# Reshaping a nanobody against a tail protein

The nanobody covers a patch of the tail protein where a helix runs into a loop of small, mostly nonpolar residues and then into a strand. The loop offers exposed backbone for hydrogen bonding, and charged side chains lie around it.

Target sequence: MPITSTAEARNIMNNMAYEGIVAGAIQFVGDEKLTVPEGNIDWCRVQITHVVGNQETLANFNGVRRYNRTGTIIVQCFAPLSDRGFSRAEALAEQAVKVYEGKAGAGGIWFRNVRSVEVGAADGWHQFNAIAEFDYSIKR

Starting nanobody: QVQLQESGGGLVQAGGSLRLSCAASGSILYKFYMTWYRQAPGKQREWVATMNIRGKQAYASSVEGRFTLSRDNAKNTVYLQMNSLKPEDTAVYYCNLNEGGEYYWGQGTQVTVSS

A model of the two together, with the target as the first chain:
Amino acid sequence: MPITSTAEARNIMNNMAYEGIVAGAIQFVGDEKLTVPEGNIDWCRVQITHVVGNQETLANFNGVRRYNRTGTIIVQCFAPLSDRGFSRAEALAEQAVKVYEGKAGAGGIWFRNVRSVEVGAADGWHQFNAIAEFDYSIKR
Amino acid sequence: QVQLQESGGGLVQAGGSLRLSCAASGSILYKFYMTWYRQAPGKQREWVATMNIRGKQAYASSVEGRFTLSRDNAKNTVYLQMNSLKPEDTAVYYCNLNEGGEYYWGQGTQVTVSS
């Protein structure tokens, strides 16, 4: 089914992470204020950022036009500094890479340049990011 | 309106085993992240294990290799099999459902591991 809004695309991509990643907690950047989880926990935060959209076609086909949307999805993956936290954060980011690499989301969302990036350790956490660039079309 | 009922706690000798159950009503269990936490007196709540909606499992490093999650969808129940128990595992164990940052909790079940 075609995508009709950026909110719908966001939900599709968030649901892919929700289904494909297992961690102590998974947070989705949006309207709710985010908090750092308490305790000794492996966790993720999913952030989706759209860039400026453009019209993909000029043709008005039956009153419907296609608009291209692109952006980046980042899954920040955290584990505590102790108990092999570096390896656990890295493994969590690899789970997130596997969610998007070589996959298509519902409505024809495509992912490219899917990769894991070491961020380092700060504030009590080892961190890796899974990063993917996405694109899809909206019919309006 | 989701209700959770934990059971299976008790007193056990170090090296022994227990199986905790978390039965859900009011919603289908596999639509949520299903998490076990534990809390010992005077300590912060500690993550133990999670099963995601696809049945993938993650464990805290302190319990990995000793604890195992499983799920019975027909009974709408998740189990935590705890083997090779240590005195450090003594805590109240809580079952939790998480959906989009919203948490639903059970009342907890006490596990006591004596040396």

Every structure here is predicted, and every binding outcome is inferred from those structures, not measured. Residues are numbered sequentially along each chain, without an antibody numbering scheme.

At the start, the binder's CDR2 loop lies along target residues Y18 to A23, while its framework residue W47 rests on target G24, I41 and D42. Each candidate makes one or more swaps in the reference, the best design so far, and is compared with it.

## Y33Q

Binder Y33, in CDR1, lies against target Y18 and I26 and hydrogen-bonds to the backbone of I21. Per the model, Y33Q probably does not alter affinity for the target, so the reference stays.

Glutamine keeps only the contact with Y18, which suggests that the ring's other interactions add little.

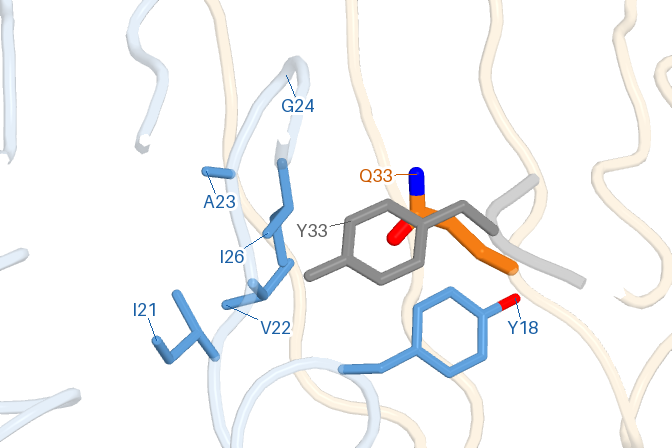
Y33Q, with the old side chain gray, the new one orange and target residues, including Y18, I21 and I26, blue. The close-ups each come from a single predicted structure, whose polar contacts are dashed; a bond that most other predictions lack is treated as absent in the text.

## Q57W

Binder Q57, in CDR2, only grazes target V22. The Q57W variant is predicted to bind the target far worse and is dropped.

The model finds no reliable placement for this candidate. The bulky indole may disturb CDR2, but the faint original contact cannot explain the loss.

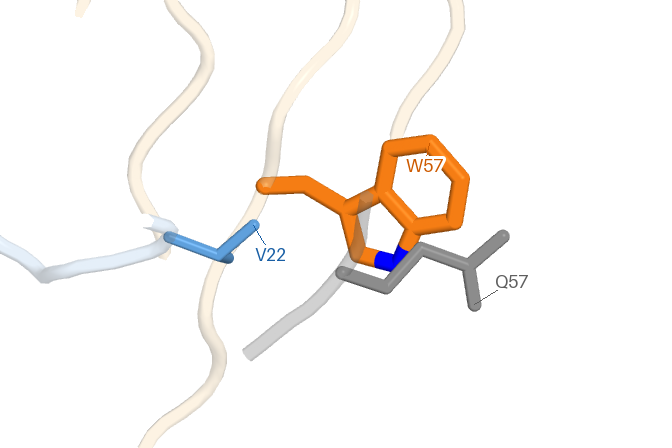
Q57W beside target V22.

## G100R

Binder G100, in CDR3, makes no lasting contact with the target. Should G100R be made, recognition of the target is expected to improve greatly. This candidate becomes the reference.

Arginine hydrogen-bonds to target N11 and N15, lies against Y18 and F28, and forms a salt bridge with D31. Its long stem seems to suit the aromatic surface while its charged tip reaches the polar residues. Two more hydrogen bonds appear, from the binder's K31 backbone to target Y18 and from binder Y103 to target E32.

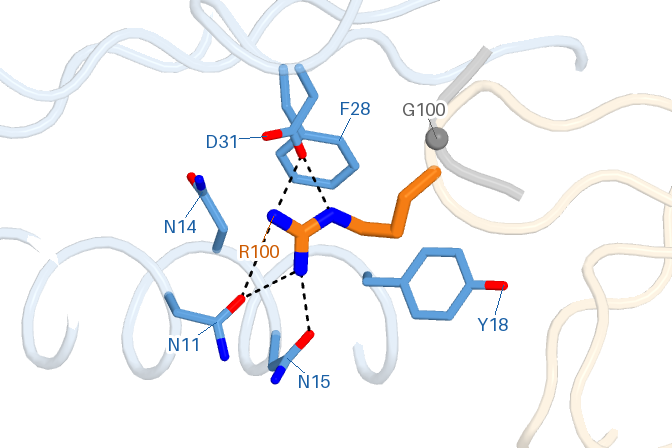
G100R among target N11, N15, Y18, F28 and D31.

## R54Y

Binder R54, in CDR2, rests against target E19. Per the model, R54Y probably lowers affinity sharply, and arginine stays.

Tyrosine still touches E19 and even hydrogen-bonds to it. The likely cost is the positive charge lost beside an acidic residue.

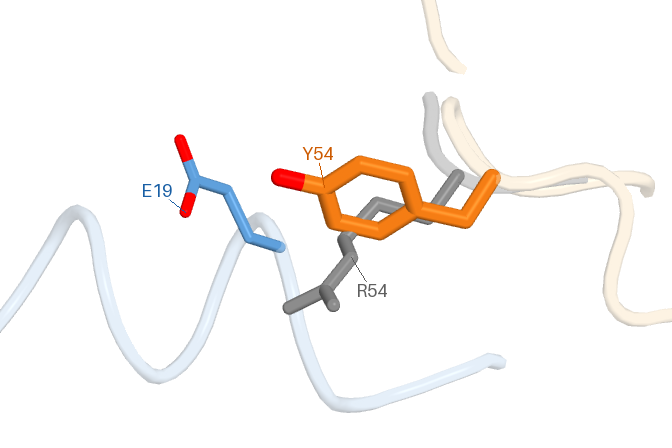
R54Y beside target E19.

## K31V

Binder K31, in CDR1, hydrogen-bonds through its backbone to target Y18. The K31V variant binds the target worse, the model predicts, and is set aside.

The bond disappears, leaving only a glancing contact. Valine has the same backbone groups, so its branched side chain may be shifting the loop.

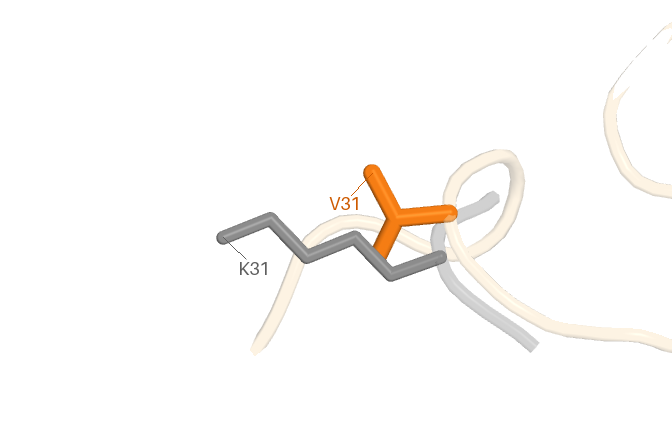
K31V, with no target residue close enough to be drawn.

## Y33G + T35F + N52I + Y59W

Binder Y33 now bonds to the target backbone at both I21 and A23, and T35 brushes target G24. Binder N52 touches V22 and bonds to the backbone of E19 and I21, while the binder's Y59 backbone bonds to target R88. Should these swaps be made, predicted recognition will deteriorate severely, so none is kept.

No dependable complex emerges. Isoleucine cannot make asparagine's side-chain hydrogen bonds, but any of the four swaps could contribute.

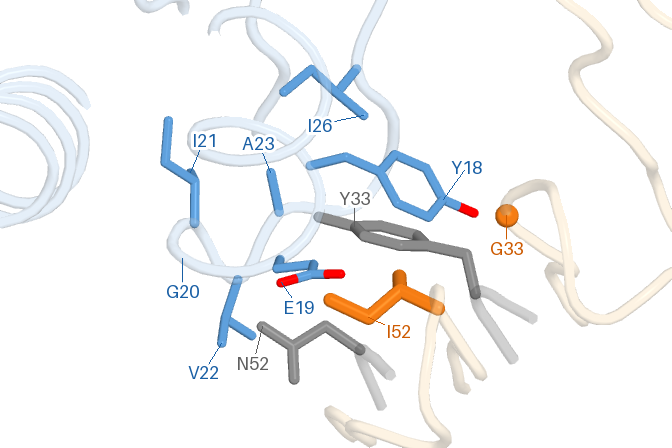
N52I and Y33G with target Y18 to A23 and I26.

## F32M + Y33A + A58I + R100T

Binder F32 skims target Y18, Y33 covers Y18 and I26, and A58 meets V22. Binder R100 reaches from the target helix to D31. Per the model, this combination probably lowers affinity greatly, and the reference stands.

The nanobody's position becomes uncertain. Threonine is too short to replace arginine's network, a plausible cause that this candidate does not isolate.

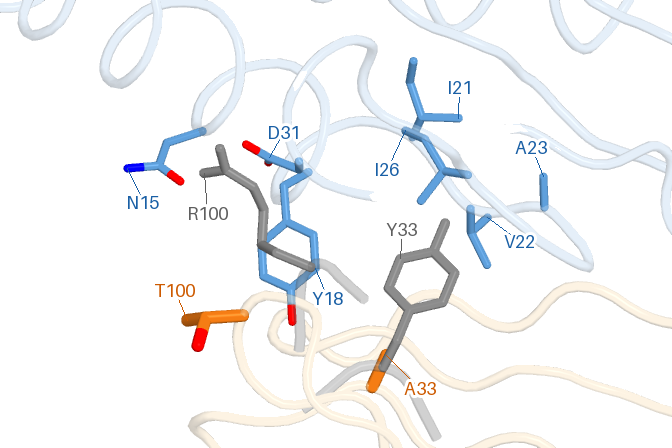
R100T and Y33A laid onto the reference pose, with target residues including N15, Y18, I26 and D31.

## F32L + Y33F + R54D + Y103R

Binder F32 and Y33 sit by target Y18, R54 leans on E19, and Y103 hydrogen-bonds to E32. This variant is predicted to bind far worse and is discarded.

Binder L32 still skims Y18, F33 keeps the ring contacts and adds a backbone bond to Y18, and R103 forms a salt bridge with E32. However, binder D54 hardly reaches E19, and K31 loses its bond to Y18. Repulsion between D54 and target E19 would fit the R54Y result, though the other swaps may share the blame.

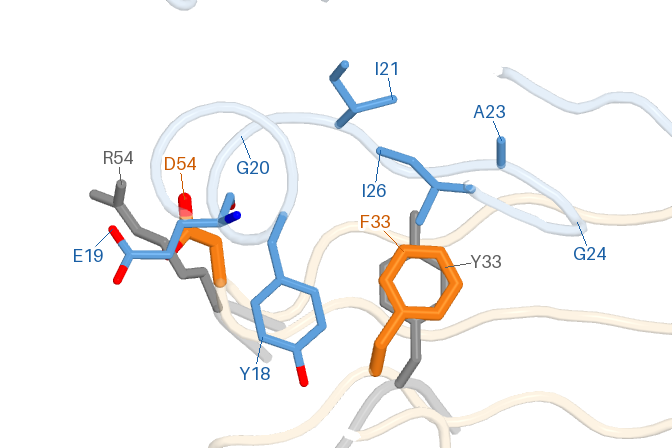
Y33F and R54D with target residues including Y18, E19, G20 and I26.

## F32L + T35R + I53L + Y59Q

Binder F32 and T35 lightly touch target Y18 and G24, respectively. Binder I53 nestles against Y18 and E19, and the Y59 backbone bonds to target R88. With these swaps, recognition is expected to deteriorate sharply, so the reference is unchanged.

The model cannot settle on a binding mode. Arginine at binder position 35 may crowd the target loop, although its effect cannot be separated from the rest.

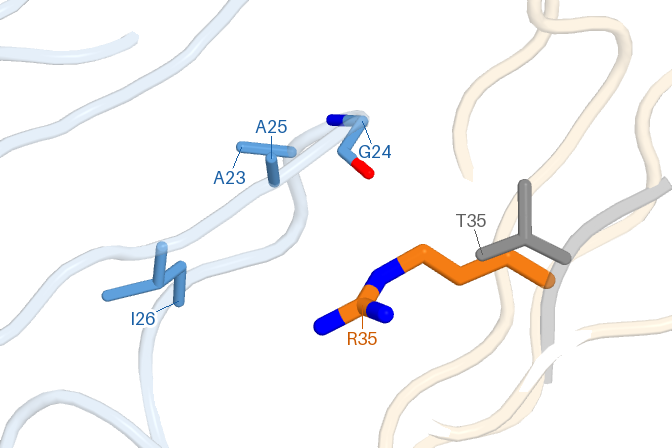
T35R beside target A23, G24, A25 and I26.

## R100N

Binder R100 engages target N11, N15, Y18, F28 and D31. Per the model, R100N probably lowers affinity steeply, and arginine is retained.

Asparagine holds no stable contact, and binder Y103 loses its bond to target E32. Polarity alone appears insufficient here without arginine's reach and charge.

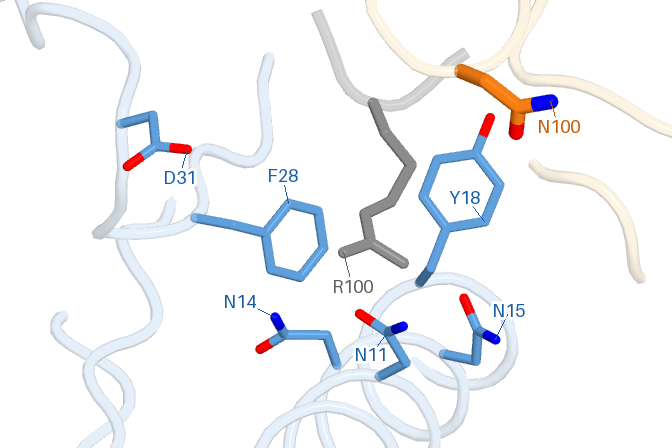
R100N among target N11, N15, Y18, F28 and D31.

## Y33I

Binder Y33 contacts target Y18 and I26 and bonds to the backbone of I21 and A23. The Y33I variant binds about equally in the prediction, leaving the reference in place.

Like glutamine, isoleucine keeps only the Y18 contact. Since both a polar and a nonpolar replacement are tolerated, tyrosine probably matters less than its contacts suggest.

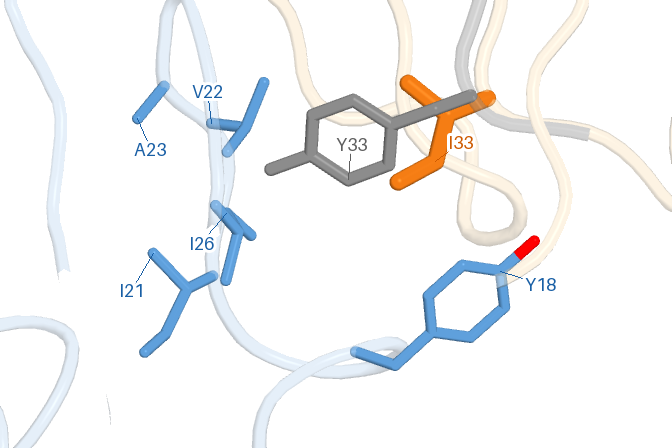
Y33I with target Y18, I21, V22, A23 and I26.

## Y33H + N52Y + N98S + Y103E

Binder Y33 and N52 both hydrogen-bond to the target loop's backbone. In CDR3, the N98 backbone bonds to target Y18, and Y103 bonds to E32. Should these swaps be made, modelled recognition will fall a long way, so none is carried forward.

No trustworthy arrangement is found. Tyrosine may be too large for binder position 52, and E103 may repel target E32, but neither idea is tested alone.

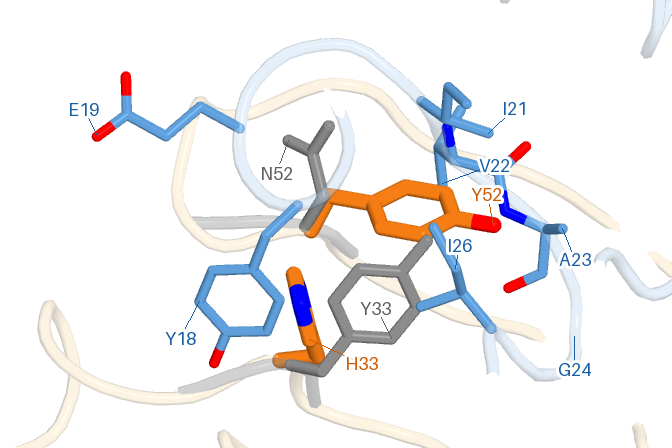
N52Y and Y33H laid onto the reference pose, with target residues including Y18, E19, I21 and V22.

## F32Y + Y33Q + R54K + E99N

Binder F32 and E99 graze target Y18, Y33 lies on Y18 and I26, and R54 rests on E19. Per the model, this set probably boosts affinity for the target. All four swaps enter the reference.

Binder Y32, Q33 and N99 touch the target only lightly, while K54 keeps a positive charge against E19. These contacts do not explain the gain. Removing a negative charge near an acidic surface might help, but no single swap can be credited.

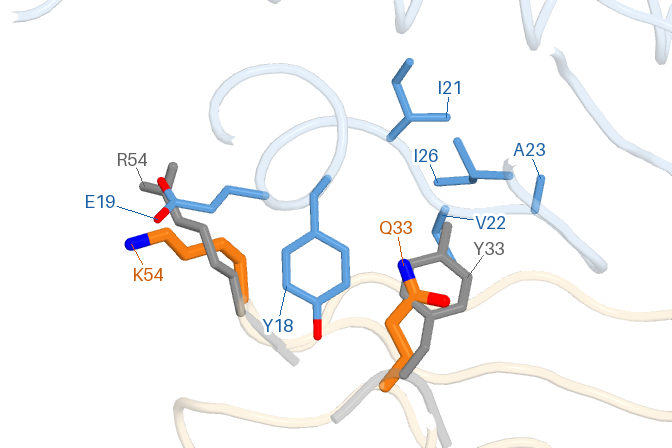
Y33Q and R54K with target residues including Y18, E19 and I26.

## T50K + I53L + K56N + A58V

Binder T50, K56 and A58 surround target V22, with T50 bonding to the backbone of A23 and K56 to that of G20. Binder I53 meets Y18 and E19. This variant is computed to bind far worse and is not adopted.

The model no longer places it with confidence. Larger side chains at binder positions 50 and 58 may overfill the space around V22, among other possible causes.

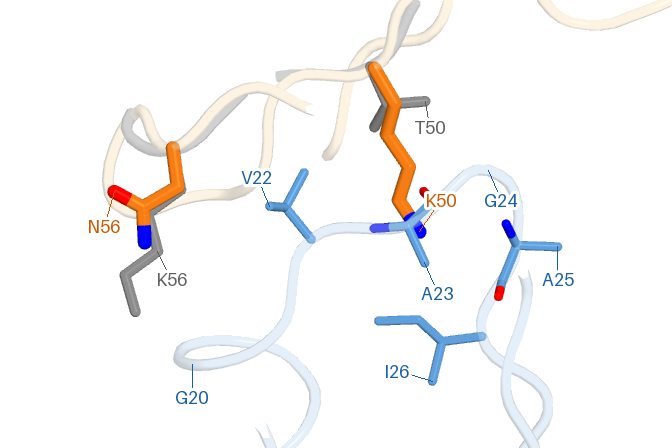
T50K and K56N laid onto the reference pose, with target residues including G20, V22 and A23.

## T50I + Y59K + N98S + R100N

Binder T50 holds target V22 and A23, and the Y59 and N98 backbones bond to target R88 and Y18, respectively. Binder R100 keeps its network around D31. Should these swaps be made, recognition is predicted to deteriorate greatly, so the reference holds.

No convincing pose results. R100N was already very costly alone, and losing the T50 hydroxyl may add to the damage.

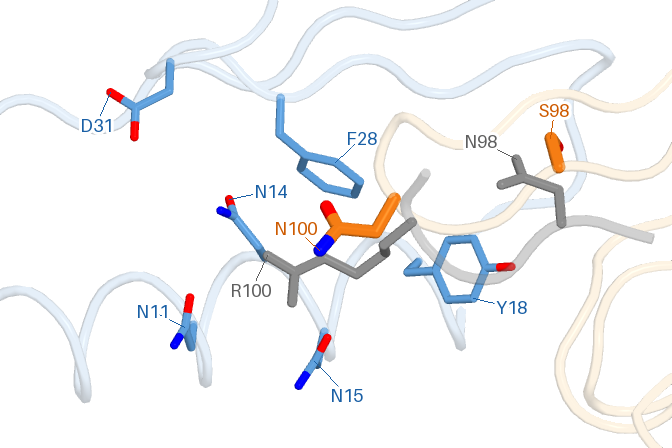
R100N and N98S with target N11, N15, Y18, F28 and D31.

## The resulting design and what the target wants

The best design carries F32Y + Y33Q + R54K + E99N + G100R. It is predicted to bind far better than the start, with a confidently modelled interface.

Final nanobody: QVQLQESGGGLVQAGGSLRLSCAASGSILYKYQMTWYRQAPGKQREWVATMNIKGKQAYASSVEGRFTLSRDNAKNTVYLQMNSLKPEDTAVYYCNLNNRGEYYWGQGTQVTVSS

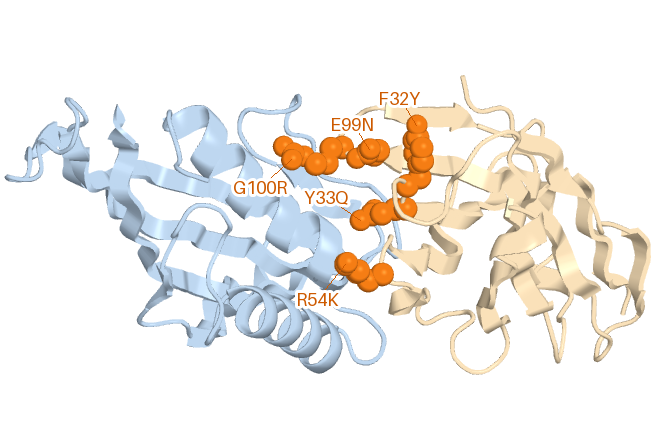
The final complex, with the target pale blue, the binder pale orange and side chains that differ from the start as orange spheres.

The predictions most clearly favor arginine at binder position 100, spanning target Y18 and F28 and reaching N11, N15 and D31. They also favor arginine or lysine at 54, beside target E19, and lysine over valine at 31, where the backbone bonds to target Y18.

Along the target loop, they favor keeping binder T50, N52 and K56 as backbone partners, with W47, I53 and the small A58 providing nonpolar contact. That evidence is weaker, because these residues change only in groups or, for W47, not at all. Binder position 33 is more permissive, accepting tyrosine, glutamine or isoleucine.

The swaps to avoid, by these predictions, are those that shorten position 100, remove the positive charge at 54, put tryptophan at 57, or rework several residues around target V22 at once.